Student: What surface of the target does this binder cover?

Tutor: The target is a cupin domain-containing protein from Nocardiaceae. The binder, a helical minibinder of 91 residues, lies across a face of beta strands rich in aromatic and aliphatic side chains, and extends over the target's N-terminal segment. All structures and binding effects here are computational predictions, with no experimental measurements behind them.

Student: The target sequence is: MHTISAHQLPIVLQDGEFELRMREEGDMIVNFVKMPAGANFVEPFSHLDGGRCQCPHYGYVLKGRIYTDSEAGRQTYNAGDVFYWAPGHVPGAIDDSEYVDFAPKAEFLELIDGVRKAMGG

The starting binder, our first baseline, is: SSLEEEVERALDDLYEVFQGFFENSGTFENLMAMVLAFVLLMHAEQGEYDEARRVLENFKAIFRDRPRMMRRIDEVERVFEAFLEAVRRAS

The two are predicted to dock like this:
């Protein structure tokens, strides 16, 4: 029996209403992200070179409305949208939002180490 | 019950579809099929069948002009519809 429901994923980071859960699946990380309106990854990414995530993400917006900022500007995604975030992005939430994404494991684990340092870990 | 076992087997089949695309995720189409199967499986495990149908329809709408992507979506759909049929028989 296999179970991948969001409520069974371990929480990796939590800050108020923000929740990040993740699960390793071979060479990928599956992330389930819950973001309150107005939250973003500017501070969590502050220790990264350039302040932006260089890890590609592939995903789907479950609820709400989110965005990414990059050199190309801001791209907005609504619930029901599929997304690909190229390297060089910073995500945020316009509304209370939930999304799921997949990222390469090695690149993502390096990212999360930086995020933990930024968040006092 | 035997009907509950059919639902469980059909759910395992959907998980195997996810695994297949995950293990072969070197193309954009397979990566997006992996995402679709994952989200369908997530909703299916919670009994959220209307939500799962909406996800499938959203993927179809987004990718309707991309035949290689639609072939992957159709493959996932076949397994997901078999799961929904098993659920219907068990209800």

Each variant is compared with the baseline, the best design so far. In binder helix 1, Y15 rests against target H2. What does Y15->R do?

Tutor: Predicted binding is weaker, so Y15 stays. The variant cannot be placed reliably on the target, which leaves no contacts to explain the loss.

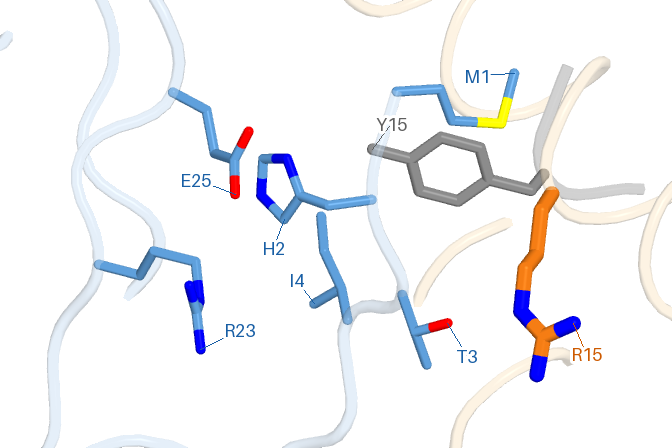
Y15->R near target H2, I4 and E25, with the old side chain in gray, the new one in orange and target residues in blue. Here and below, any dashes link polar atoms that lie close in one sampled model; some don't hold up in repeat predictions, and the text doesn't count them.

Student: Earlier in that helix, E8 touches target M1. What about E8->V?

Tutor: Predicted affinity is about the same, and the baseline is unchanged. Valine still touches M1, although binder Q46 loses its hydrogen bond to target H7. This contact apparently does not need a charge.

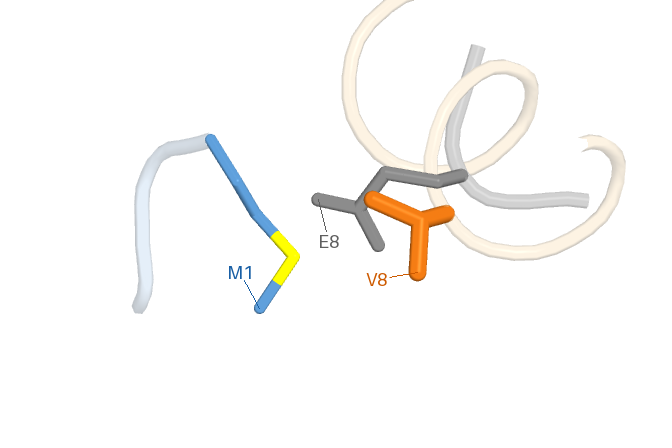
E8->V beside target M1.

Student: In binder helix 3, F59 sits against target Y60 and V82. How does F59->M fare?

Tutor: It underperforms badly in silico and is dropped. No dependable bound arrangement emerges, but a flexible methionine may be a poor substitute for a flat ring on this hydrophobic patch.

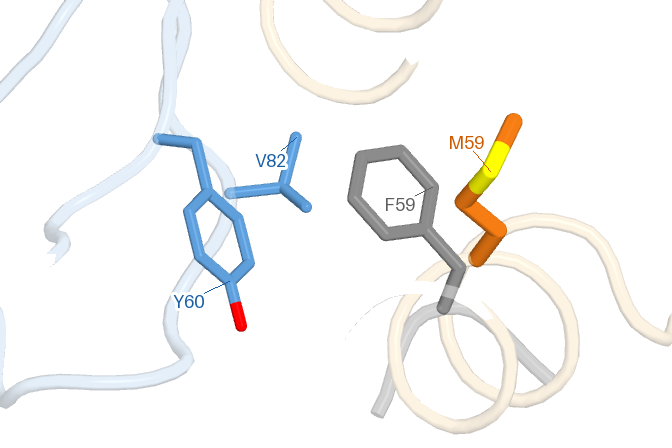
F59->M laid onto the earlier design's pose, with target Y60 and V82.

Student: Back at binder Y15, next to target H2, what happens with Y15->Q?

Tutor: The mutation is predicted to be harmless, though it is not adopted. Glutamine finds no lasting partner, and hydrogen bonds vanish between binder E45 and the target I4 backbone, and between binder Q46 and target S5. The tyrosine's contact seems dispensable.

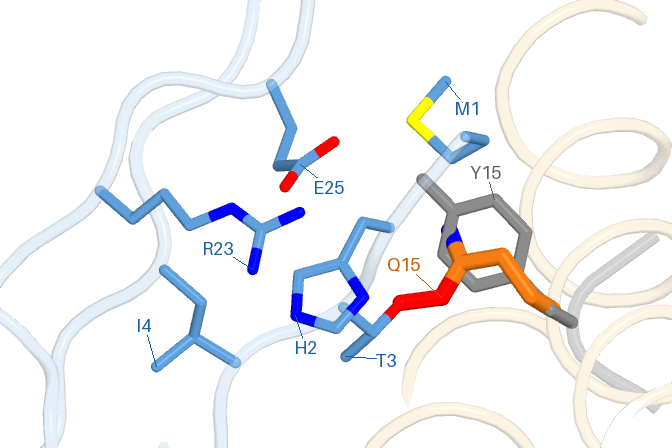
Y15->Q with target H2, I4 and E25.

Student: F38, in binder helix 2, nestles among target I4, V30, V100 and F102. What follows from F38->M?

Tutor: The modelled interaction gets weaker, so F38 remains. The variant's placement is too uncertain to read contacts from. Plausibly, methionine fills this broad hydrophobic site less well than a ring does.

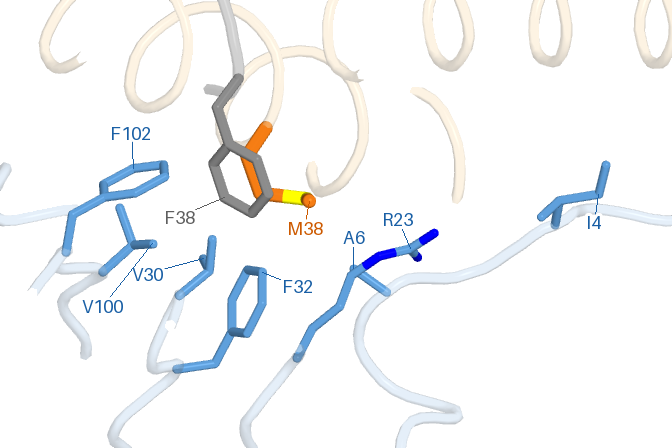
F38->M among target I4, V30, V100 and F102.

Student: And if Y15->N replaces the binder's ring beside target H2?

Tutor: Predicted binding hardly changes, and the baseline stands. Asparagine only grazes target M1, H2 and T3. Binder F18 gains contact with target I4, while binder Q46 loses its hydrogen bond to target S5. A large side chain appears unnecessary here.

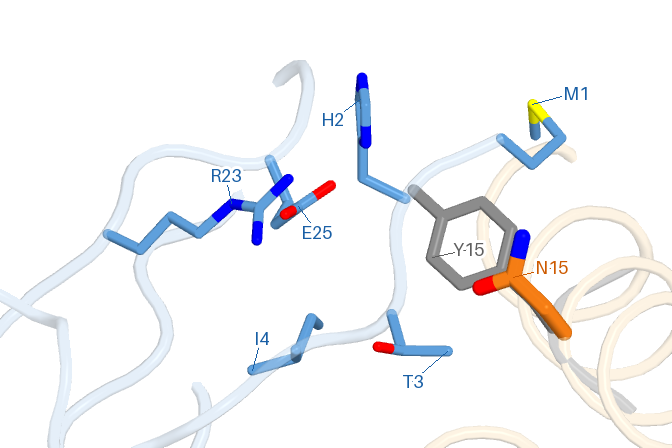
Y15->N near target M1, H2 and T3.

Student: Y15->F removes just the hydroxyl from that same neighbour of target H2. What is the result?

Tutor: It performs about equally in silico, so tyrosine is retained. Phenylalanine touches target H2 and I4, and the hydrogen bond from binder Q46 to target H7 goes. The hydroxyl seems to contribute little.

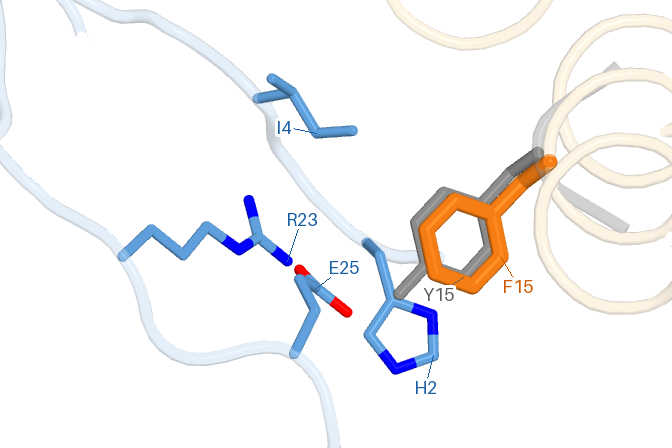
Y15->F beside target H2 and I4.

Student: One turn along helix 1, binder F18 meets target F102. What does F18->V give?

Tutor: Similar predicted affinity, and no change of baseline. Valine has no persistent target contact, and binder Q46 loses its hydrogen bonds to target S5 and H7. However, binder F22 leaves target G26 and reaches V30 and F102, while binder D12 hydrogen-bonds to target H2. Those adjustments may compensate.

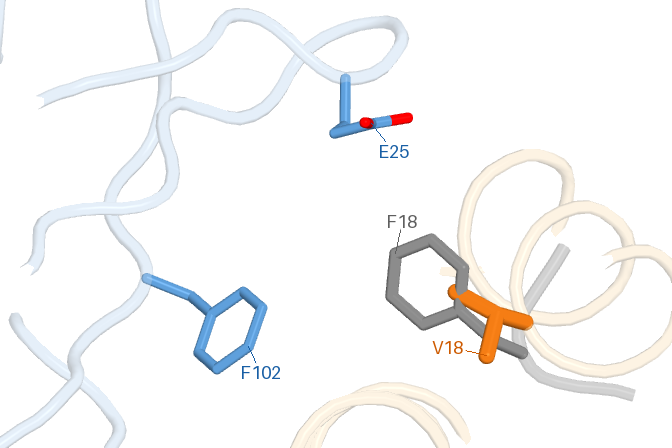
F18->V with target E25 and F102.

Student: I62, in binder helix 3, leans on target V82. How about I62->F?

Tutor: Predicted binding is much stronger, and this variant becomes the baseline. F62 still contacts V82, while binder F28 gains target Y84 and binder N58 gains target G80. The larger ring may seat this side of the interface more snugly. The gain comes despite lost hydrogen bonds from binder E45 to the target S5 backbone and from binder Q46 to target S5 and H7.

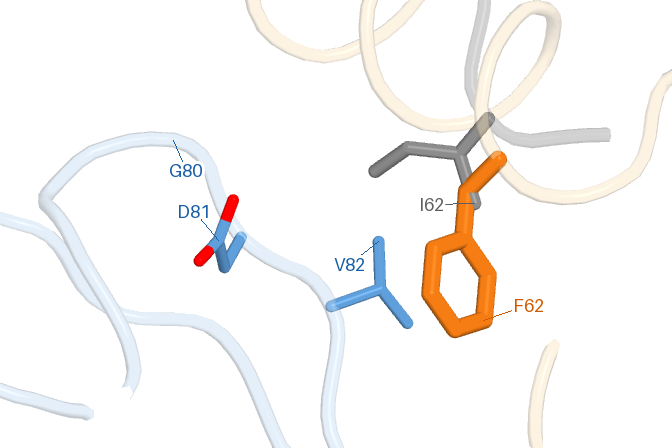
I62->F near target G80, D81 and V82.

Student: Binder F28, in helix 2, now lies against target Y58 and Y84. What is the effect of F28->E?

Tutor: It is predicted to be harmful and is set aside. Glutamate touches Y58 and hydrogen-bonds to it, but gives up Y84. Among other shifts, binder F18 loses target E25 and F102. A hydrogen bond probably cannot repay the lost aromatic packing and the cost of partly burying a charge.

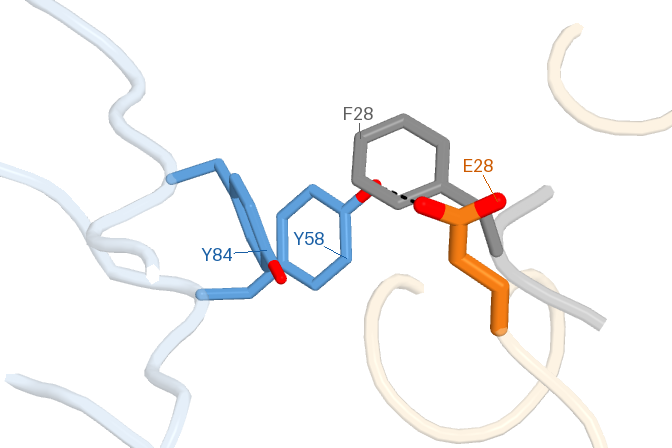
F28->E beside target Y58 and Y84.

Student: Nearby, binder L31 also touches target Y58. What happens with L31->R?

Tutor: Predicted affinity is higher, so the mutation joins I62->F in the baseline. Arginine lies against target M28 and Y58 and hydrogen-bonds to Y58. Binder S25 and M34 also gain target M28, and binder M32 gains target Y84, though binder F18 and F22 shed some contacts. Arginine's long stem likely preserves packing while its tip adds a polar interaction.

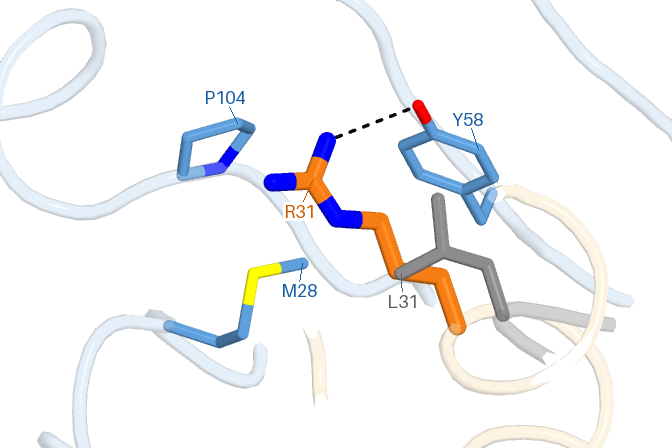
L31->R with target M28, Y58 and P104.

Student: Binder F38 currently contacts target I4, A6, V30, V100 and F102. What does F38->Y do?

Tutor: The modelled interaction stays about as strong, and phenylalanine is kept. Tyrosine holds on to I4, V30 and F102 and hydrogen-bonds to target E25, but loses A6 and V100. Binder D12 and Y15 also gain hydrogen bonds, while some packing disappears elsewhere. Polar gains may simply balance hydrophobic losses.

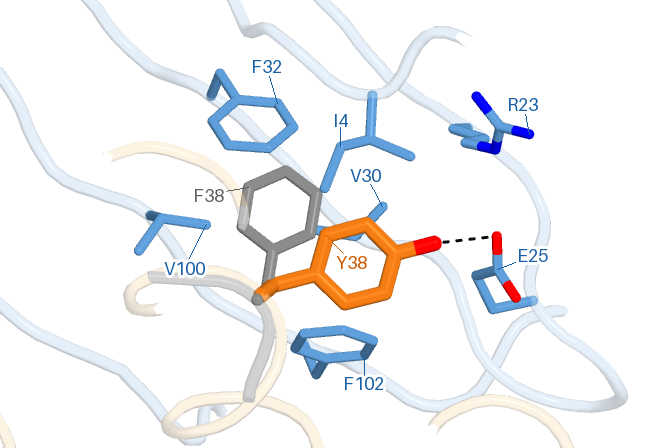
F38->Y among target I4, E25, V30 and F102.

Student: Q19, in binder helix 1, has no consistent target partner. How does Q19->H compare?

Tutor: It is predicted to be neutral and is not carried forward. Histidine only brushes target E25. Binder F18 picks up E25 as binder F38 loses target A6, exchanges that are probably too minor to matter.

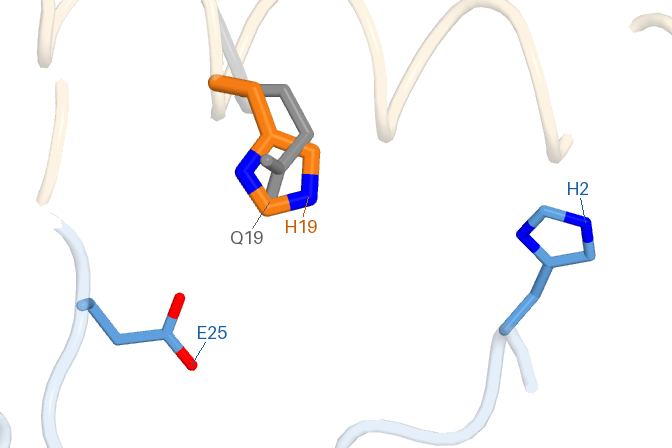
Q19->H near target H2 and E25.

Student: Returning to binder F59, against target Y60 and V82, what about F59->W?

Tutor: Predicted affinity is far lower, so F59 stays. Tryptophan touches the same pair, but binder S25 loses target M28, and binder F38 and M42 lose target A6, while binder F22 regains target G26. Those contacts alone hardly explain so large a drop. Taken with the methionine variant, it suggests a site closely matched to phenylalanine's size and shape.

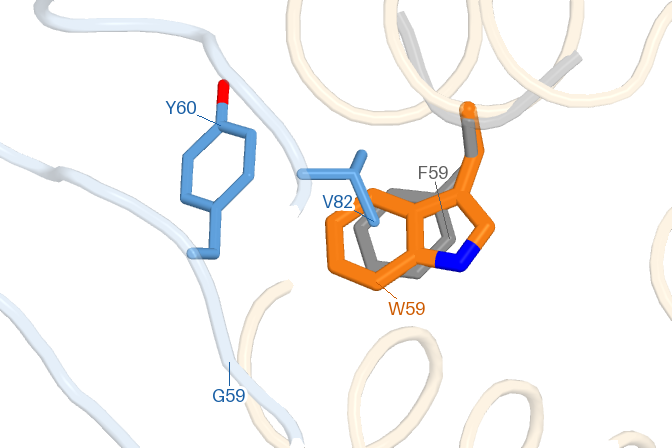
F59->W beside target G59, Y60 and V82.

Student: M32, in binder helix 2, spans target Y58, V82 and Y84. How does M32->V turn out?

Tutor: The modelled interaction gets much weaker, and methionine is retained. There is no trustworthy picture of this complex. A short, branched valine presumably cannot reach across the patch, and it is also less favorable in a helix.

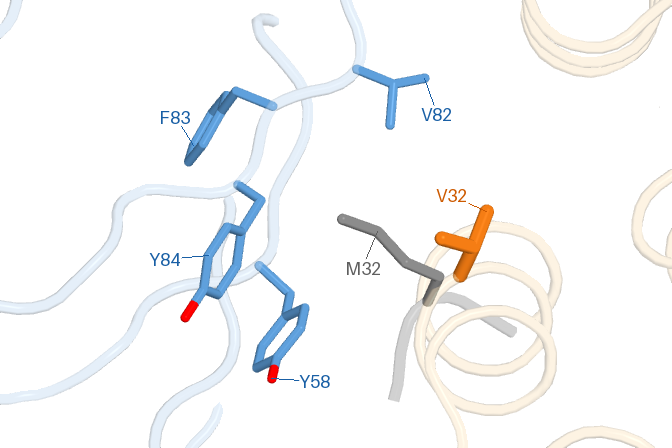
M32->V with target Y58, V82 and Y84.

Student: In the present baseline, binder Y15 touches target H2 and I4. What does Y15->R do in this setting?

Tutor: Here predicted binding is essentially unchanged, and the baseline keeps tyrosine. Arginine contacts target M1 instead. Since the same mutation underperforms in silico in the starting design, the interface with F62 and R31 may better tolerate changes at this edge.

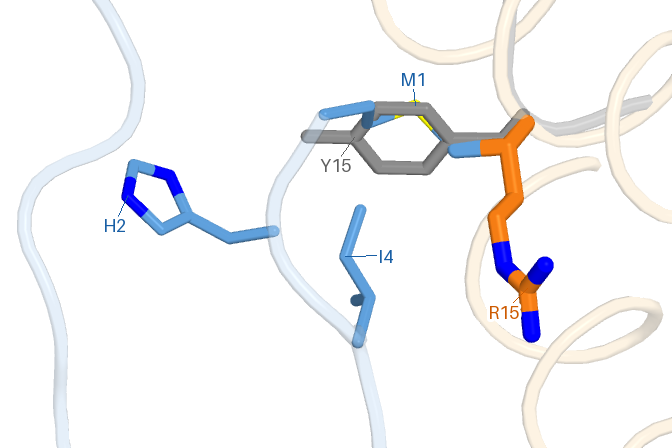
Y15->R near target M1, H2 and I4.

Student: Binder F22, in helix 1, rests on target E25 and F102. What comes of F22->V?

Tutor: The variant outperforms the baseline in silico and replaces it. Valine keeps E25 but leaves F102. Binder F18 now touches E25 too, and binder Q19 hydrogen-bonds to it, although binder F38 loses target A6. Removing the bulky ring may let its neighbours settle around E25.

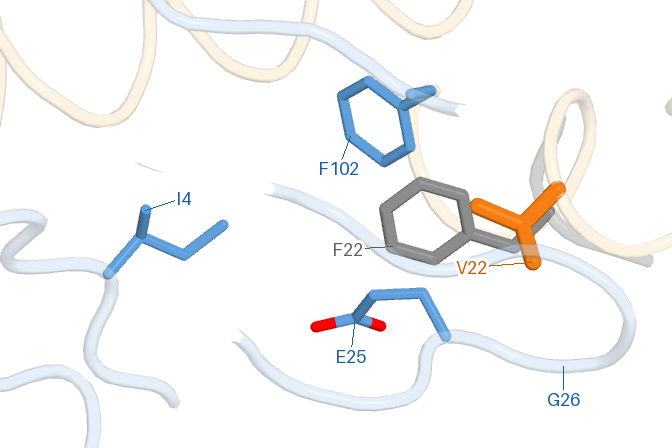
F22->V with target E25, G26 and F102.

Student: Which design comes out best overall?

Tutor: The one carrying F22->V + L31->R + I62->F. Its predicted binding is much stronger than that of the starting design, and its interface is modelled with confidence.

Its sequence is: SSLEEEVERALDDLYEVFQGFVENSGTFENRMAMVLAFVLLMHAEQGEYDEARRVLENFKAFFRDRPRMMRRIDEVERVFEAFLEAVRRAS

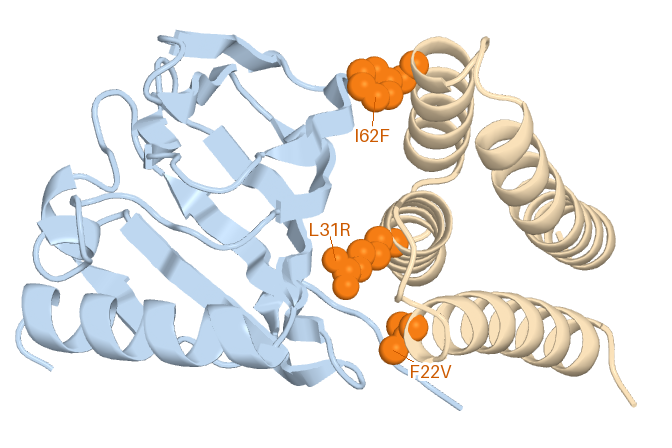
The whole final complex, with the target in pale blue, the binder in pale orange and binder V22, R31 and F62 as orange spheres.

Student: So what does this target want from a binder?

Tutor: The predictions favor well-fitted hydrophobic packing from helices 2 and 3. Over target Y58, Y60, V82 and Y84, that means phenylalanine at binder positions 28, 59 and 62, and the reach of methionine at 32. Binder position 38 suits an aromatic ring, either phenylalanine or tyrosine, against target I4, V30 and F102.

Around that core, they favor arginine at binder position 31, combining packing with a hydrogen bond to target Y58, and a compact valine at 22 beside target E25. Binder positions 8, 15, 18 and 19 are more forgiving, although tolerance of arginine at 15 depends on the rest of the design. Hydrogen bonds to target S5 and H7 appear optional.

The predictions argue against methionine or tryptophan at binder position 59, valine at 32, methionine at 38 and glutamate at 28. They favor adding polar contacts where the hydrophobic fit is preserved.